Student: The target is a DUF2384 domain-containing protein from Acetobacteraceae: MYPVTVAKVAAALGGTRTLGAVPSTVGELAEAVAHGLPRGVVREIAANAAPRGKEARQVVADLVVSPATLKRNERLSPSASERAERLARVVALAQQALGDADQARIWLNEPHSLLDGRQPIHVAATDLGARQVERILVNIEYGLPI

The starting binder is this antibody Fv: VH: EVQLVESGGGLVQPGGSLRLSCAASEFDVDDYAMSWVRQAPGKGLEWVSVILFNDKTLYADSVKGRFTISRDNSKNTLYLQMNSLRAEDTGVYYCARGTPSGKAYWGQGTLVTVSS VL: DIQMTQSPSSLSASVGDRVTITCQASQDKVTFINWYQQKPGKAPKLLIFDISNLQTGVPSRFSASGSGTDFTFTISSLQPEDIATYYCHQISRNSRTFGQGTRLEIK

Co-folded model of the target and the binder:
Amino acid sequence: MYPVTVAKVAAALGGTRTLGAVPSTVGELAEAVAHGLPRGVVREIAANAAPRGKEARQVVADLVVSPATLKRNERLSPSASERAERLARVVALAQQALGDADQARIWLNEPHSLLDGRQPIHVAATDLGARQVERILVNIEYGLPI
Amino acid sequence: EVQLVESGGGLVQPGGSLRLSCAASEFDVDDYAMSWVRQAPGKGLEWVSVILFNDKTLYADSVKGRFTISRDNSKNTLYLQMNSLRAEDTGVYYCARGTPSGKAYWGQGTLVTVSS
Amino acid sequence: DIQMTQSPSSLSASVGDRVTITCQASQDKVTFINWYQQKPGKAPKLLIFDISNLQTGVPSRFSASGSGTDFTFTISSLQPEDIATYYCHQISRNSRTFGQGTRLEIK
């Protein structure tokens, strides 16, 4: 199941201003990721996911790509684009489940007991970790299993 | 240990009102999704209402406009305000709490009888 | 609301038998399917969540599967303690609904 709309993921990646042609289907988003996303998506993810401050934003940006690699290239590699899309999806899902962008940012950065005290945004930096974070957010959104 | 204790059930005439309470212990009611589920005597389970994280509420079609779910964090209590009661609202009303891990906790239920 | 039609409404089987219960959704909009066991005088107990995931402490003889509108719950080898009523429960974004229940008895 793709837990959020492609439009919400694209918004977390920076929307039209950053992406240009905004994907409207999962297939179009997957093609954009395979082609390589514009480097500007890294700044947009950090702005949506990190606490206030340049240092905190850089910590989140580093989950996607190194600063040196980002400086040298206008497009992310396919593997960095996969990491960017994964984090953008988690950000978008947190915004949807919590109903507020500021609450989502707070939640993503607070230690969580179901994640062994780790912060959701850092756990989501891996594919298995992102699946754990997404499951928690889906349970928050739907009130499972009731 | 997590406990949910329902109260406020009783006998009421059709068209009347009742307010059910669900007192929670060992957790804060505003930190979890909470539901009301009812069961008519000898019948199956029927979901009634849920209050989600950030206080979004949903209702079964059979109760929309008549029932209101709410919670009071200072009293750590979930409520179901039931208005315009009908005979088909008769049953045992359970409150329940979900968890992000998928576990559920249930109270023992309180009986509501709607009869002339 | 999405209607869940559960079959059969009652079932009698012997210890060791394979038992199958089905639920059919009125619309292909179901996001989650859970299965509950309820014994007389007690609150429901969750056995399976999210289509096929066994709840912690639930014996492996219980299983479930399904997709779209058709969902199945199975007890591979019926035990005496499995006497209960079983419910499917769907959750979607705007709706959640129980099936009518299946009363299971031992012959």

Where do they meet?

Tutor: Mainly at the target's C-terminal end, where a helix carrying R135 to Y142 leads into the tail G143, L144, P145 and I146. Target L98 and L114 lie alongside. Numbering runs sequentially along each chain, with no antibody scheme. All structures and binding changes here come from computation, not experiment.

Student: Take VH S101E, in CDR-H3. The serine has no steady target contact.

Tutor: It outperforms the start in silico and becomes the running best. The glutamate only grazes target L114, so the contacts leave the gain largely unexplained.

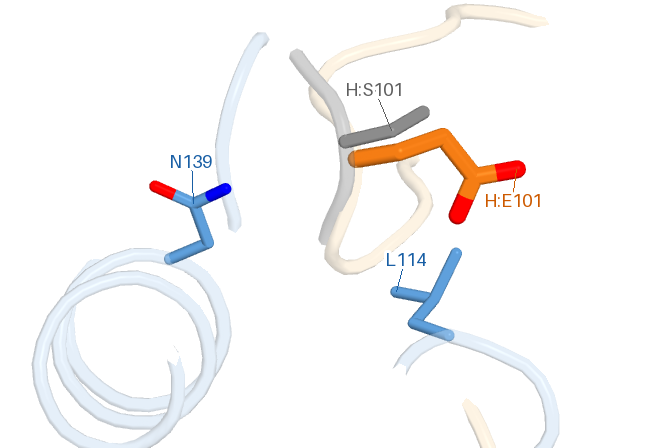
VH S101E near target L114 and N139, with the old side chain gray, the new one orange and target residues blue. The close-ups each come from a single predicted structure, whose polar contacts are dashed; the text counts only contacts that most of the models share.

Student: What about VH T99G with VH A104P, in the same loop? T99 now brushes target L144 and P145, while A104 rests against P145 and I146.

Tutor: The pair is computed to be favorable and is carried forward. G99 makes a backbone hydrogen bond with L144, as T99 does in the starting model, and P104 keeps the alanine's partners, though VL F49 loses L144. A flexible glycine and a rigid proline may together fit the loop to the tail.

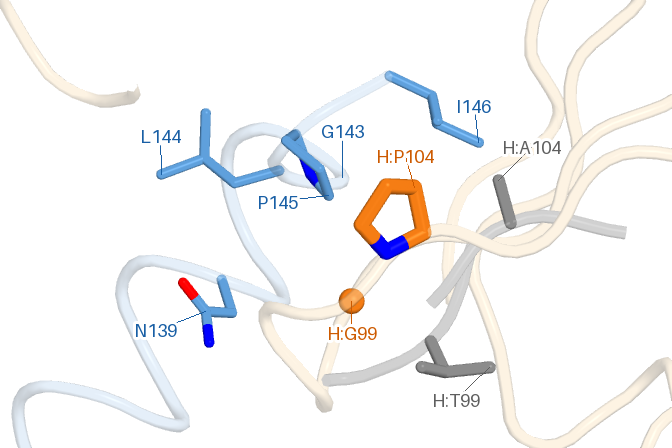
VH T99G and A104P beside target N139 and G143 to I146.

Student: Consider VH F53Y, VH P100I and VL T31K. F53, in CDR-H2, lies against target L98, W107 and I140. P100 touches I140 and hydrogen-bonds to N139 through its backbone. T31, in CDR-L1, meets Y142.

Tutor: This variant comes out behind the running best in the prediction. Y53 and K31 keep the same partners, but I100 packs against L114 and N139 without the hydrogen bond. A disturbed CDR-H3 is plausible, though no single mutation can be blamed.

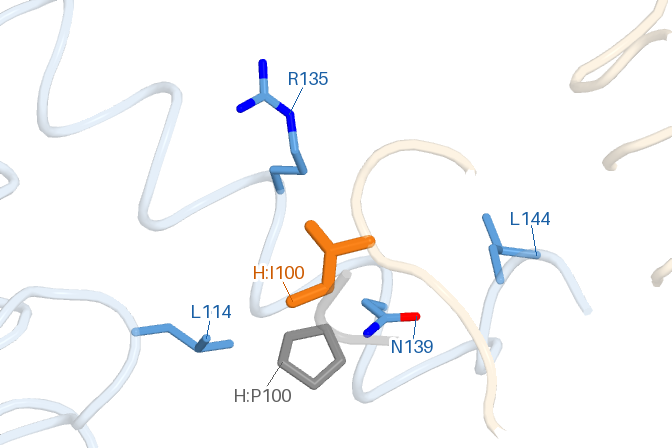
VH P100I with target L114, R135, N139 and L144, the old binder overlaid on the new pose.

Student: And VH Y32L? That CDR-H1 tyrosine has no lasting contact with the target.

Tutor: It underperforms by a wide margin in silico. The leucine skims target L114, and VH P100 shifts from target I140 to I136. The aromatic ring may support CDR-H3 from within the antibody.

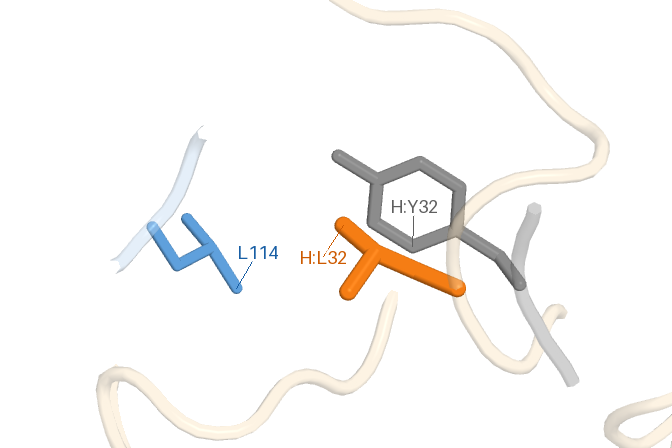
VH Y32L near target L114.

Student: How does VH S35E fare? The serine, also in CDR-H1, lightly touches target I146.

Tutor: It is computed to be strongly unfavorable. E35 packs against I146, while VH P100 loses target I140 and VH P104 loses P145. A longer, negative side chain probably sits poorly beside a hydrophobic residue that also bears the terminal carboxylate.

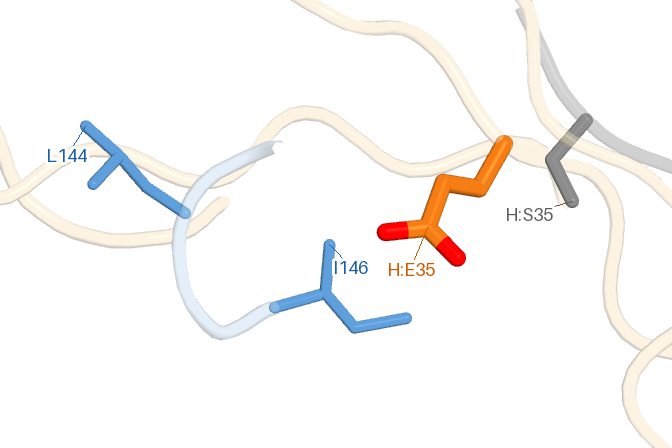
VH S35E beside target L144 and I146.

Student: Suppose we combine VH A33G, N54G and E101F. A33 sits against target G143, N54 hydrogen-bonds to Q103 and the L98 backbone, and E101 leans on L114.

Tutor: Together they underperform in silico. G33 scarcely reaches G143, G54 has no steady contact, and F101 still meets L114. VH W106 and VL R96 gain contact with I146, apparently too little to compensate. The individual effects cannot be separated.

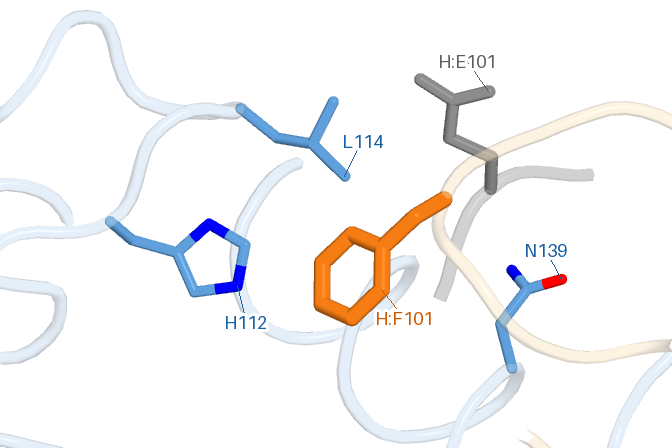
VH E101F with target H112, L114 and N139.

Student: What of VH M34F, VL T31S and VL F32L? M34 has no steady target contact, T31 touches target Y142, and F32 covers V138, Y142 and L144.

Tutor: The prediction puts them far behind, and the complex is too uncertain to read contacts from. Losing the ring over that hydrophobic patch could matter, as could crowding inside VH.

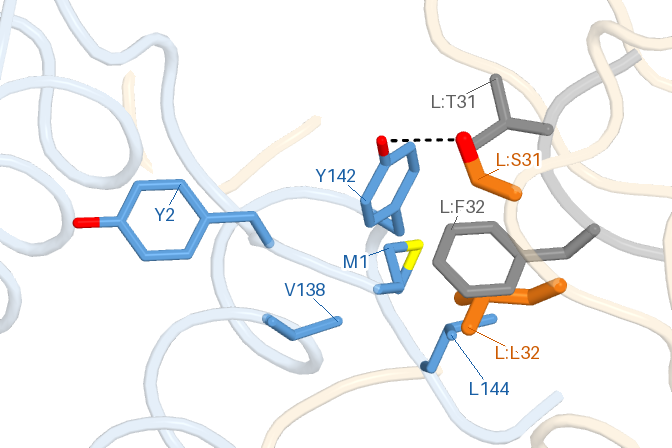
VL F32L and T31S with target M1, Y2, V138, Y142 and L144.

Student: And VL S92L, in CDR-L3? The serine just grazes target Y142.

Tutor: It comes out far behind in the prediction. Leucine finds no steady partner, and neighboring VL I91 loses Y142. Perhaps a hydrophobic side chain with nothing to pack against unsettles the loop.

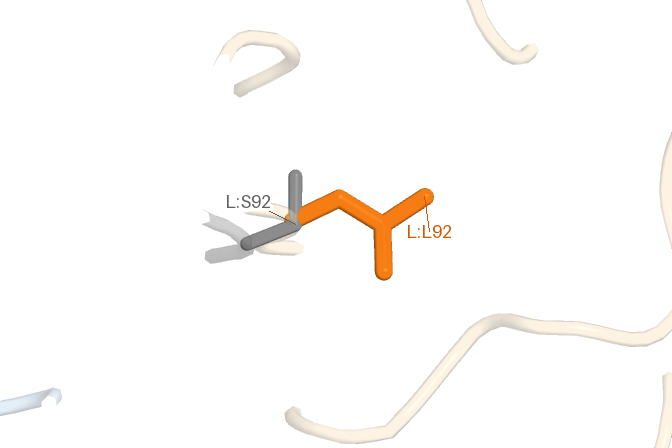
VL S92L, the old binder overlaid on the new pose, with no target residue close enough to draw.

Student: What does VH G99E do? The glycine pairs its backbone with that of target L144.

Tutor: The mutation is computed to be unfavorable. That hydrogen bond survives, but VH P100 loses target I140, suggesting that a side chain here nudges the loop aside.

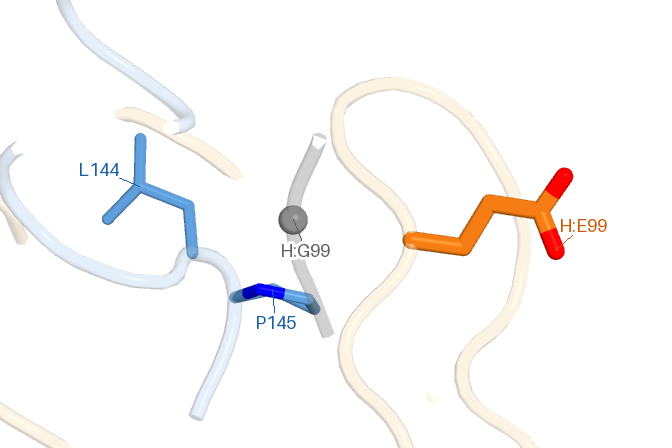
VH G99E by target L144 and P145, the old binder overlaid on the new pose.

Student: Now take VH F53Y, VH N54G and VL S92R. F53 touches target L98, W107 and I140, N54 hydrogen-bonds to L98 and Q103, and S92 brushes Y142.

Tutor: This combination comes out ahead in the prediction and becomes the running best. Y53 gives up W107, keeps L98 and I140, and hydrogen-bonds to Q103, while G54 makes no steady contact. R92 only brushes Y142, and VL R96 gains a hydrogen bond to the I146 backbone. Tyrosine may take over the asparagine's polar role, but none of the mutations is isolated. Both VH mutations appear separately in earlier variants that fall behind, so their company may matter.

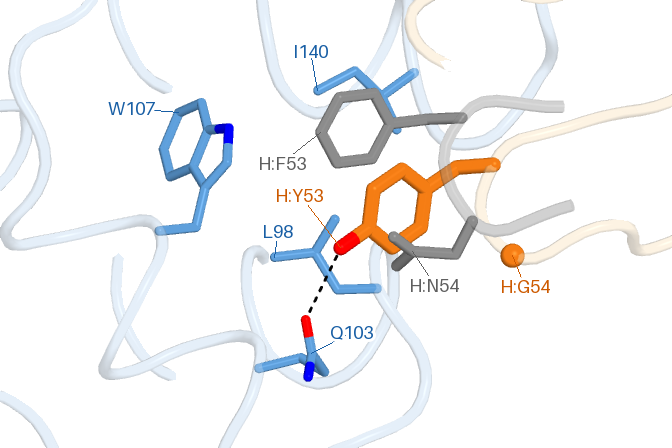
VH F53Y and N54G with target L98, Q103, W107 and I140.

Student: How about VH G99S with VH G102A? G99 has its backbone bond to target L144, and G102 skims N139 and P145.

Tutor: They underperform the new running best in silico. The contacts are unchanged and offer no explanation, though the loop may need backbone angles that glycine adopts most easily.

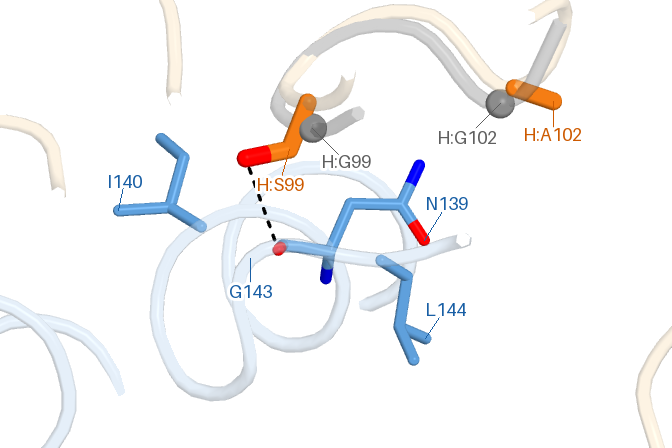
VH G99S and G102A near target N139, I140, G143 and L144.

Student: And VL R96K? This CDR-L3 arginine packs against target I146 and hydrogen-bonds to the backbones of Y142 and I146.

Tutor: It is computed to be highly unfavorable, and no reliable binding pose emerges. Lysine keeps the charge, so the likely loss is arginine's broad guanidinium group, which can bridge separate backbone oxygens.

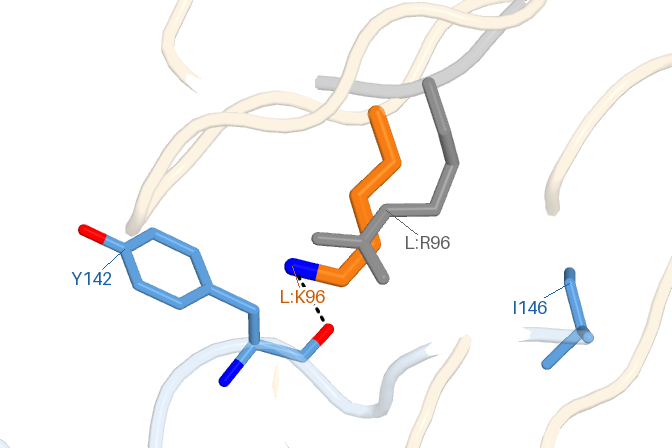
VL R96K with target Y142 and I146.

Student: Consider VH Y53H, G99H and G102F. Y53 meets target L98, I140 and Q103, G99 bonds to L144, and G102 lightly touches N139 and P145.

Tutor: The variant underperforms heavily in silico. H53 keeps the packing but loses the Q103 bond, H99 keeps its backbone bond, and F102 presses on L144 and P145. VH P100 loses target I140 and VH E101 loses L114, so the added bulk may displace CDR-H3.

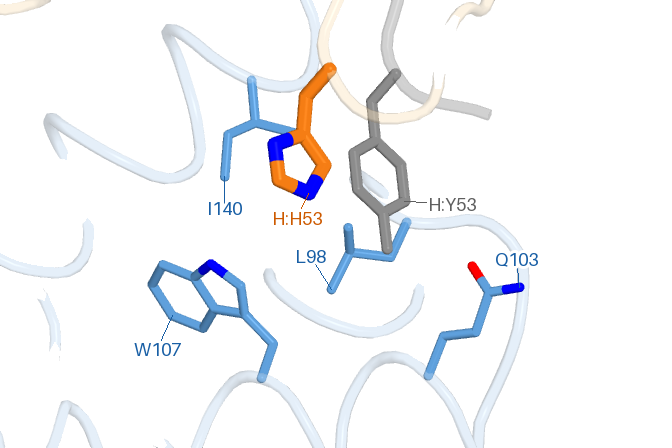
VH Y53H with target L98, Q103, W107 and I140.

Student: What about VH A33S, VH G102R and VL F32I? A33 rests on target G143, G102 grazes N139 and P145, and F32 spans V138, Y142 and L144.

Tutor: They come out far behind in the prediction. S33 adds a hydrogen bond to the G143 backbone, but R102 lands near target R135, I32 misses V138, and VL R93 loses its hydrogen bond to Y142. Charge repulsion and thinner packing may both contribute.

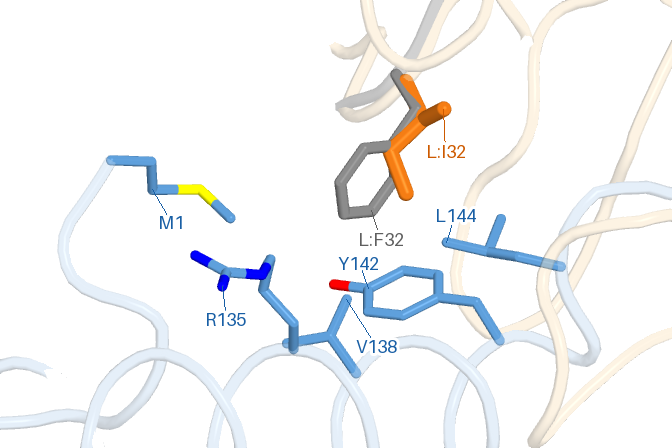
VL F32I with target M1, R135, V138, Y142 and L144.

Student: And VH P100A? The proline packs against target L114 and I140, with a backbone hydrogen bond to N139.

Tutor: It is computed to be unfavorable. Alanine keeps the bond but loses the packing. Since the isoleucine variant also falls behind, proline's shape and rigidity probably matter more than hydrophobic bulk.

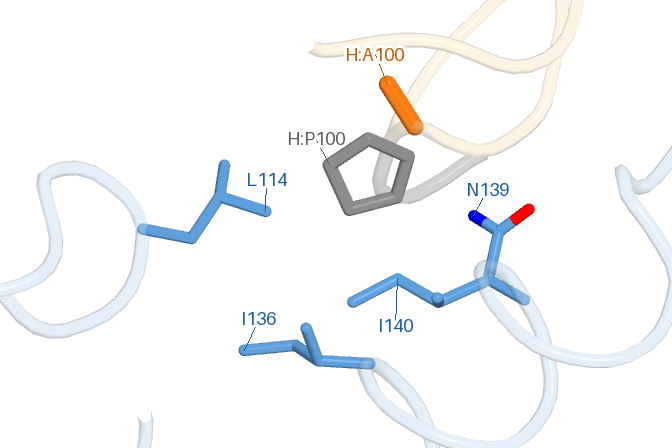
VH P100A with target L114, I136, N139 and I140.

Student: Which design is best overall?

Tutor: The one carrying VH F53Y, N54G, T99G, S101E and A104P with VL S92R. It far outperforms the start in silico, and its interface is modelled with confidence. Its sequence is: VH: EVQLVESGGGLVQPGGSLRLSCAASEFDVDDYAMSWVRQAPGKGLEWVSVILYGDKTLYADSVKGRFTISRDNSKNTLYLQMNSLRAEDTGVYYCARGGPEGKPYWGQGTLVTVSS VL: DIQMTQSPSSLSASVGDRVTITCQASQDKVTFINWYQQKPGKAPKLLIFDISNLQTGVPSRFSASGSGTDFTFTISSLQPEDIATYYCHQIRRNSRTFGQGTRLEIK

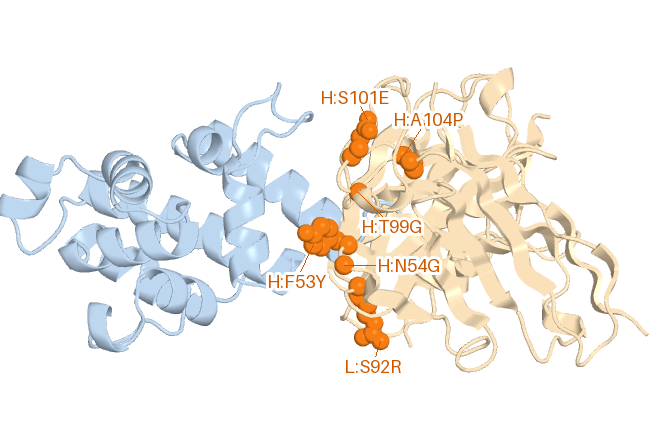
The final complex, target pale blue and binder pale orange, with side chains that differ from the start as orange spheres.

Student: So what does this target want from a binder?

Tutor: The predictions favor holding its tail by both backbone and side chains. VH G99 bonds to the backbone of target L144, VL N34 and Y36 to that of P145, and VL R96, where lysine is a poor substitute, to those of Y142 and I146. VL I91 and VH P104 add nonpolar packing along the tail.

Around the target's helix, they favor an aromatic VL F32 over V138 and Y142, VL R93 paired with E141, and VH P100 against I140. VH Y53 packs on target L98 and I140 while reaching Q103. The best design also keeps VH Y32 aromatic, VH A33 and S35 small, and glycine at VH 99 and 102, although some of these preferences rest on combined mutations.

They argue against a negative charge beside target I146, leucine at VL 92, added bulk at the CDR-H3 glycines and, more tentatively, a positive charge near target R135.